# Mutating a minibinder against pyridoxal kinase

Target, pyridoxal kinase from Neoptera: MSSNIQHRVLSIQSHVVHGHVGNKSAVFPMQVLGFEVDPINSVQFSNHTGYKQGFKGQVLNEKELAEVYSGLVDNDLHKLYTHLLTGYVGNPTFLREIANILKSLRAVNKKLVYGK

Starting binder: DDPIYIDLVIVGLPGDTTKVYLKVKSGDNPRIYEFTYDDDGVTESEVSPDDVDVQKLFDKVDAEDDDDDFVVIFENV

Modelled complex:
């Protein structure tokens, strides 16, 4: 039961159809602890990348991430977040867009907590 | 009124086991929850914030990034 403050996490991590990685593994634990969680899936893969026969799926690029986020901004939903959570990012342009999102979130909530 | 800090570490283990360590801190009172995903489903337990092995996981992550509280570690290959 919150103390009148809703804790809402924007979580930018991977998703797999089968298995547990990124958002797929993190959303439920955060919900159990009473956080509202809004996931952006940086990838949607069939499975993790370590399978012998590989994986299939889609990768969200920096333009697509920005587009999704702009939808939140256009509807003033970005003001609802108290936390930003990100997973590992090896792509510099994607990482730059995450930094832009962090700046935008903190412009409307200076106390926003960032975890990666 | 204190912000609630979240740190999360994901550990891939042999046999498709995944552990998620979720550290939640308000003020000076951290609590760490371990979620274990395996073939039988998910189980949750609370672990001591002073547990040396768990501290090493969070410390390793912090040392690699000065700006933030969280890094995802995928060790499953």
């Amino acid at each position: 039961m919150s103390s009148n403050i809703q804790h809402r996490v924007l979580s930018i991590q991977s998703h797999v159809v089968h298995g547990h990685v990124g958002n797929k593994s993190a959303v439920f634990p955060m919900q159990v602890l009473g956080f509202e969680v809004d996931p952006i899936n940086s990838v949607q893969f069939s499975n993790h990348t370590g399978y012998k026969q590989g994986f299939k799926g889609q990768v969200l690029n920096e333009k697509e991430l920005a587009e999704v986020y702009s939808g939140l901004v256009d509807n003033d939903l970005h003001k609802l977040y108290t936390h930003l959570l990100t997973g590992y990012v090896g792509n510099p342009t994607f990482l730059r867009e995450i930094a832009n999102i962090l700046k935008s979130l903190r412009a409307v909530n200076k106390k926003l907590v960032y975890g990666k | 009124d204190d912000p609630i800090y979240i740190d999360l570490v994901i550990v891939g283990l042999p046999g498709d086991t995944t552990k998620v360590y979720l550290k939640v801190k308000s003020g000076d009172n951290p609590r760490i929850y371990e979620f274990t995903y395996d073939d039988d489903g998910v189980t949750e337990s609370e672990v001591s914030p002073d547990d040396v092995d768990v501290q090493k996981l969070f410390d390793k992550v912090d040392a690699e990034d000065d700006d933030d509280d969280f890094v995802v570690i995928f060790e499953n290959v």

All structures and mutation effects here are inferred from computed predictions, not measured.

Round 1. Q: Is the I10→F/Y33→K binder predicted to be better, worse or tied? A: Worse, so the starting binder remains the working design. In strand 1, the larger F10 lies against target S25 and A26 instead of G22, and the binder shifts. In strand 3, K33 still meets target L33, though lysine is a less hydrophobic partner. Either mutation could be responsible.

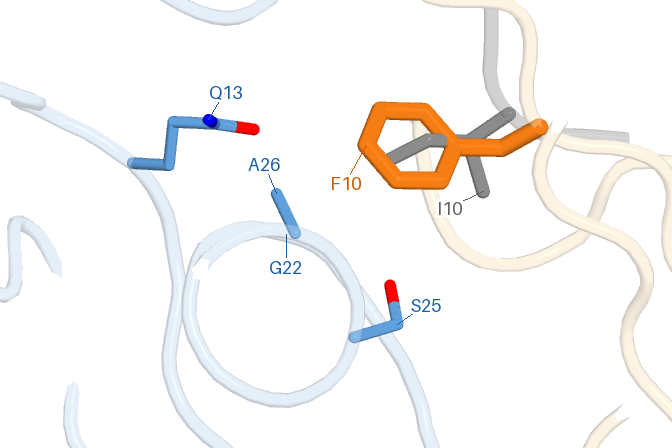
I10→F with target Q13, G22, S25 and A26, showing the old side chain in gray, the new in orange and the target in blue. The close-ups each come from a single predicted structure, whose polar contacts are dashed; some don't hold up in repeat predictions, and the text doesn't count them.

Round 2. Q: Does G12→L/V61→Q/F70→Q improve predicted recognition of the target? A: Yes, and all three are kept. Strand 1 glycine had no steady contact, whereas L12 reaches target V21 and H48. The glutamines only graze target K116 and Y114, and binder I10 leaves target G22 as the pose changes. Leucine's added nonpolar surface is a plausible cause, though it is not tested alone.

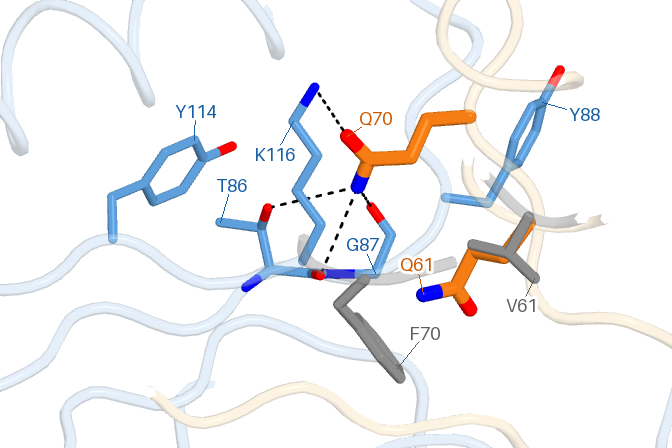
F70→Q/V61→Q with target T86, G87, Y88, Y114 and K116, the old binder overlaid on the new pose.

Round 3. Q: With L22→M, would predicted binding suffer? A: Yes, it would, so leucine stays. Both side chains rest on target P29, M30 and L33 from strand 2, and the shifted binder even adds a contact between its L8 and target L85. The contacts do not explain the loss.

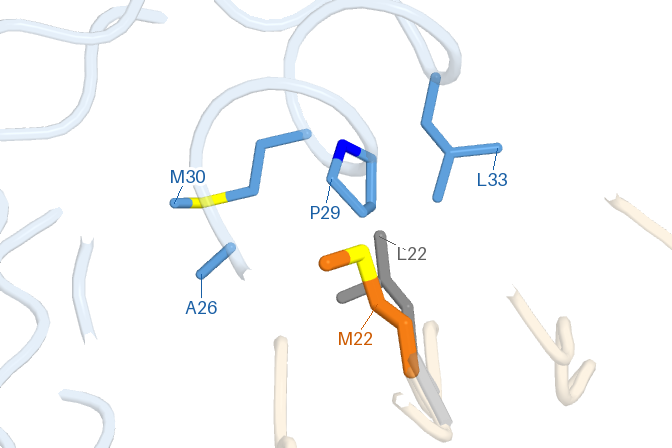
L22→M with target A26, P29, M30 and L33.

Round 4. Q: Would you expect F35→M to make the binder stronger or weaker? A: Much weaker in the prediction, and it is dropped. The strand 3 phenylalanine sits against P29 and V32 on a target helix. With methionine, the binder cannot be placed reliably, suggesting that this patch needs a broad, rigid ring more than a flexible chain.

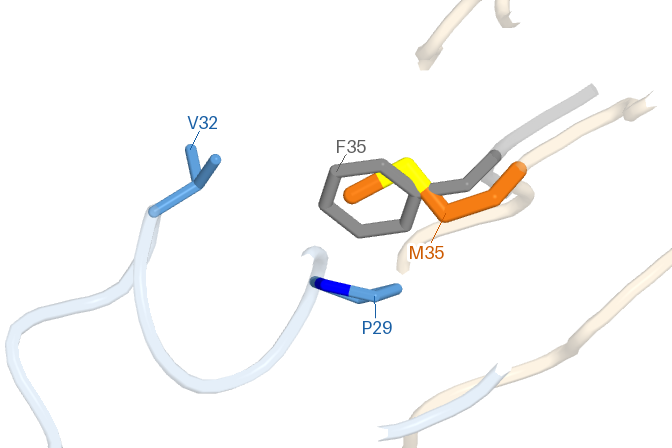
Binder F35→M with target P29 and V32.

Round 5. Q: Suppose V71→P were present. Would the modelled binder be poorer? A: No, better, and proline joins the working design. This loop position goes from no steady contact to merely brushing target Y114. The binder resettles, however, bringing its I10 against target G22 and its E75 against target Y88. Proline restricts the backbone, so it may help indirectly by shaping the loop.

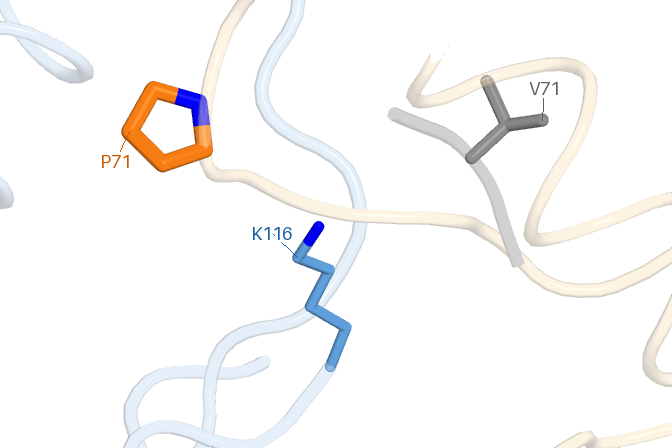
V71→P with target K116, the old binder overlaid on the new pose.

Round 6. Q: What verdict would you give I4→S/D65→E/I73→Y? A: Very unfavourable; predicted binding falls sharply, and none is kept. Binder S4 preserves the contacts with target H7 and H83. The longer E65 in the binder helix loses the salt bridge to target K116 despite keeping its charge. Loop residue I73 lay against target G87, Y88 and V89, but tyrosine only skims Y88. Binder L8 also loses its backbone hydrogen bond to target K116. Any of these losses may contribute.

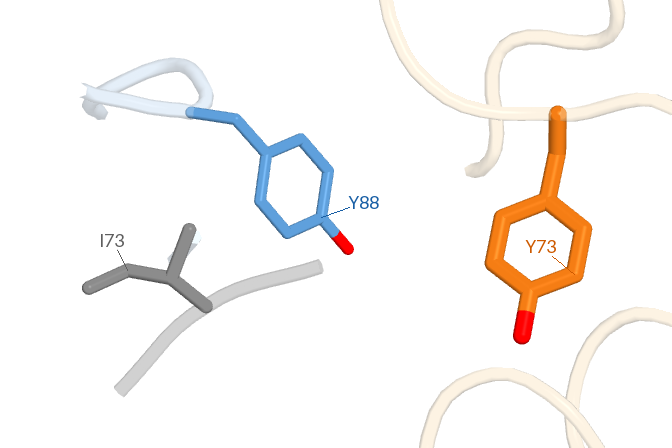
I73→Y with target Y88, the old binder overlaid on the new pose.

Round 7. Q: How would you tag V42→L: better, worse or tie? A: Worse, as computed, so valine stays. Either residue meets target F28 from strand 4, but binder I10 loses target V21 and binder E75 loses target Y88. The extra bulk may disturb the fit elsewhere.

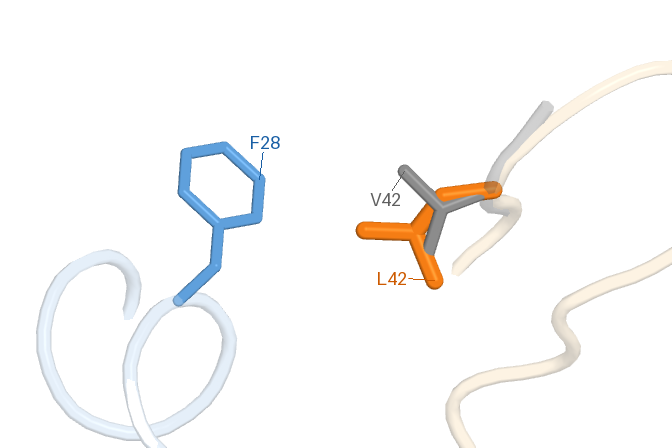
V42→L with target F28.

Round 8. Q: Does L12→P/I73→N/E75→N confer improved recognition? A: No; predicted recognition is about the same, and the working design stands. Proline gives up target V21 and H48. N73 keeps only a faint touch on target Y88, while N75 loses the hydrogen bond to that residue's backbone. The contacts leave it unclear why so many losses cost so little.

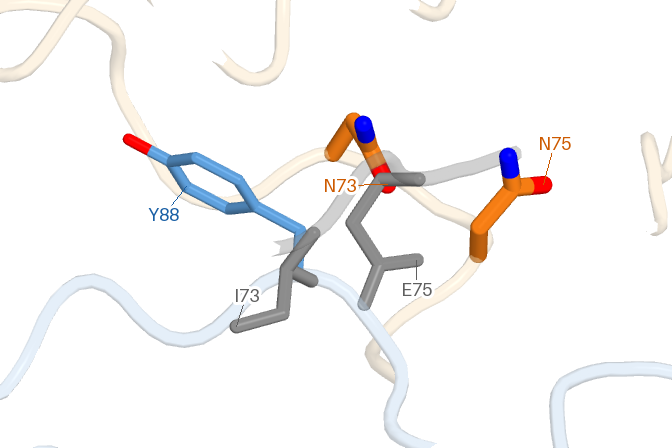
I73→N/E75→N with target Y88, the old binder overlaid on the new pose.

Round 9. Q: If L8→R/F74→L were made, would binding suffer? A: Yes, severely in the prediction, and both are discarded. Binder L8 had touched target A26 and paired backbones with target K116, while binder F74 paired backbones with target Y88. Now no dependable binding arrangement emerges. Arginine's charge may be unwelcome at a nonpolar site, but this round cannot separate the mutations.

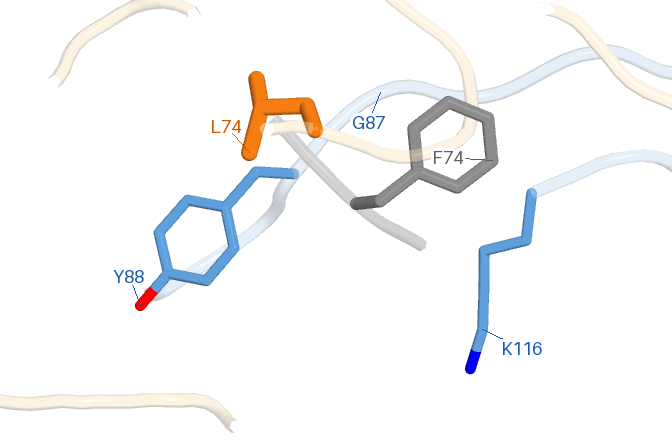
F74→L with target G87, Y88 and K116.

Round 10. Q: Would you call the I10→D/L22→I variant stronger or weaker? A: Stronger, as modelled, and both carry forward. Where I10 leaned on target V21 and G22, aspartate accepts a hydrogen bond from the G22 backbone, which may suit this loop better. Binder I22 retains target P29 and L33. Elsewhere, binder F35, Y37 and V77 gain target L33, P29 and F45 respectively. The credit belongs to the pair.

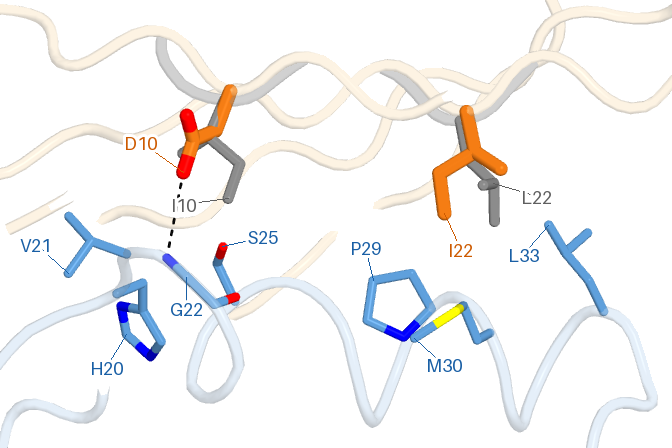
I10→D/L22→I with target H20, V21, G22, S25, P29, M30 and L33.

Round 11. Q: Suppose V20→T/I73→V were present. Would this be a poorer binder? A: No, it is predicted to be about as good, and neither is adopted. In strand 2, threonine's hydroxyl turns a packing contact with target S25 into a hydrogen bond, possibly an even trade. Binder position 73 loses only what is by now a marginal touch on target Y88.

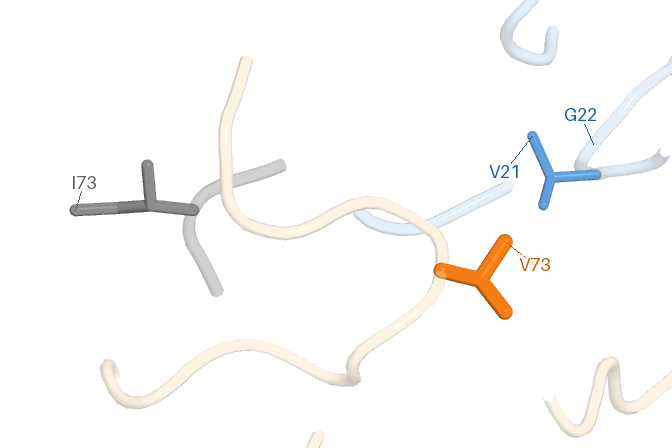
I73→V with target V21 and G22, the old binder overlaid on the new pose.

Round 12. Q: What is your verdict on V24→L/S26→Q? A: Favourable; predicted binding rises, and both enter the working design. Valine in strand 2 scarcely reached target L33, whereas the longer leucine nestles against target L33 and F35. Binder position 26 has no steady contact either way, so fuller hydrophobic coverage is the likelier, though unproven, explanation.

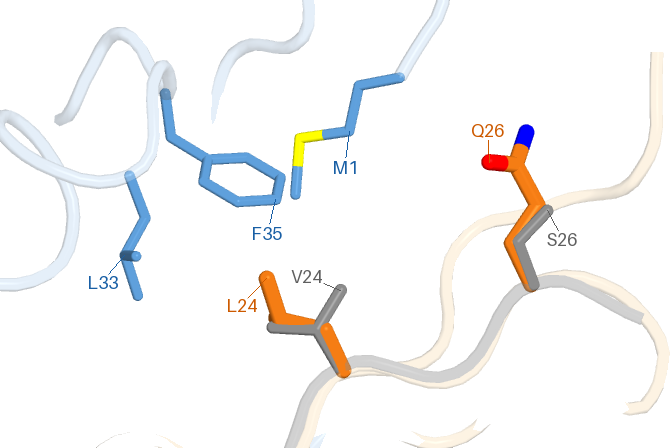
V24→L/S26→Q with target M1, L33 and F35.

Round 13. Q: Is F74→L alone better, worse or a tie? A: A predicted tie, so phenylalanine stays. Binder F74 no longer has a steady contact, and leucine just grazes target G90. This points toward L8→R as the trouble in round 9, although the loop's contacts have changed since then.

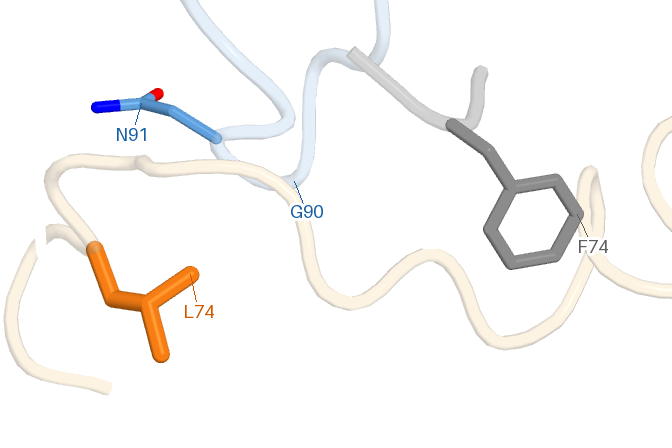
F74→L with target G90 and N91, the old binder overlaid on the new pose.

Round 14. Q: Does I4→L/P71→D/F74→L improve recognition? A: No; computed recognition hardly moves, and none is retained. Binder L4 keeps target H7 and H83 and adds target F35. Aspartate loses the contact P71 now makes with target L95, and L74 finds no steady partner. Binder L24 and V72 also lose target L33 and Y88 respectively. The gain may offset the losses.

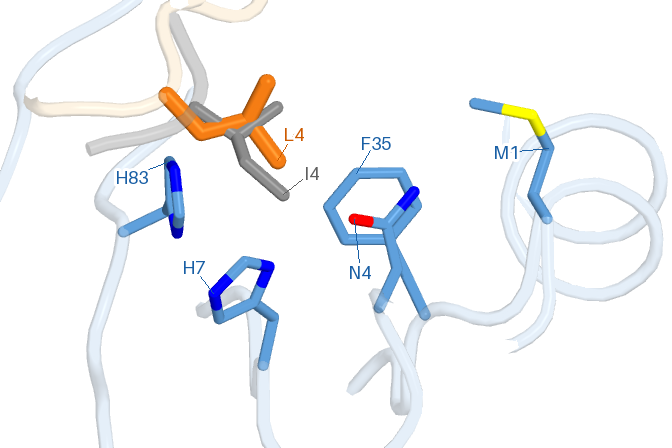
I4→L with target M1, N4, H7, F35 and H83.

Round 15. Q: With I6→L/D16→E/Y37→F, would binding suffer? A: No, it is expected to hold steady, and the working design is unchanged. Binder L6 keeps target F35 while exchanging H83 for M30 and L85. E16 preserves the hydrogen bond to target Y51. Lacking a hydroxyl, F37 loses the bond to target S25's backbone but still covers H20, S25 and P29. New bonds from binder D7 and Q61 to target K116's backbone may compensate.

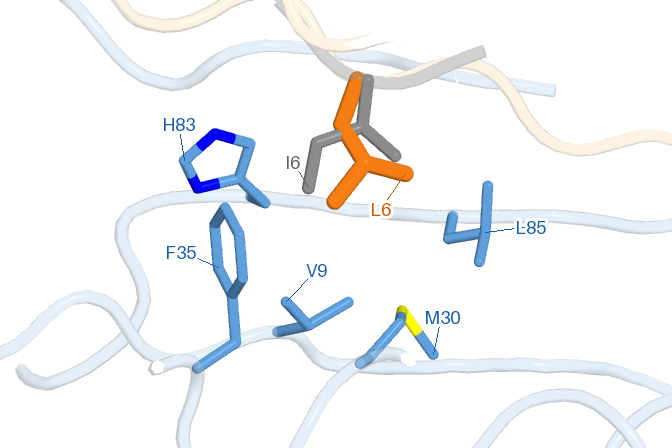
I6→L with target V9, M30, F35, H83 and L85.

Round 16. Q: Would D1→Q/L8→V give a stronger or weaker binder? A: Neither; the prediction is comparable, and both are set aside. Q1 loses a glancing contact with target I5. V8 touches target L85 instead of A26 and keeps the backbone hydrogen bond to target K116, suggesting that a smaller nonpolar residue also serves here.

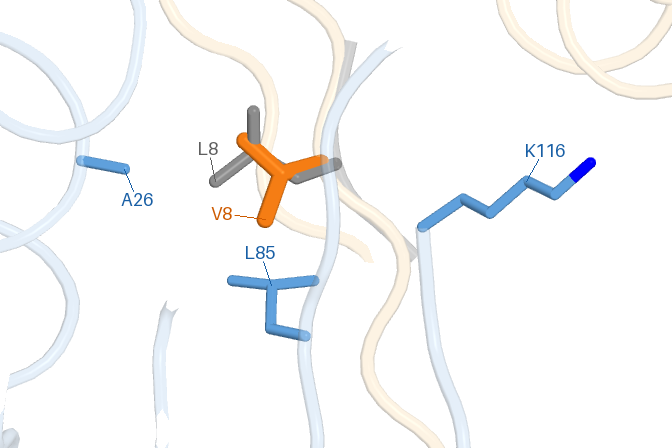
L8→V with target A26, L85 and K116.

The best design overall comes from round 12 and carries I10→D/G12→L/L22→I/V24→L/S26→Q/V61→Q/F70→Q/V71→P. Its interface is confidently modelled, and it is predicted to bind far better than the starting binder.

Final binder: DDPIYIDLVDVLLPGDTTKVYIKLKQGDNPRIYEFTYDDDGVTESEVSPDDVDVQKLFDKQDAEDDDDDQPVIFENV

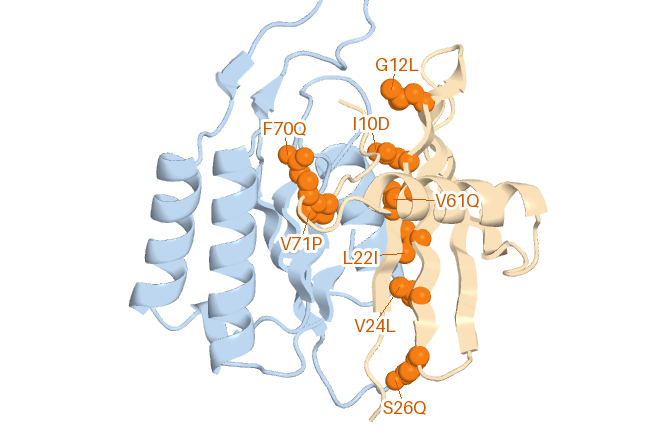
The whole final complex, with the target pale blue, the binder pale orange and side chains that differ from the start as orange spheres.

The predictions favour a hydrophobic binder sheet over the target's helical stretch from S25 to L33. The clearest preferences are phenylalanine at binder position 35 and valine at 42. Branched nonpolar residues suit binder positions 6, 8, 22 and 24, and an aromatic ring suits 37. Binder L12 extends this surface but appears replaceable.

Around that core, the favoured design has polar links from binder D10 to target G22, and from binder D65 and the L8 backbone to target K116. Proline is preferred at binder position 71, ahead of a tail whose E75 and V77 hydrogen-bond to target S14 and T49. The predictions argue against methionine at binder positions 22 or 35 and leucine at 42. Less certainly, since they come with other mutations, they also discourage arginine at 8, phenylalanine at 10 and changes that break the links to target K116.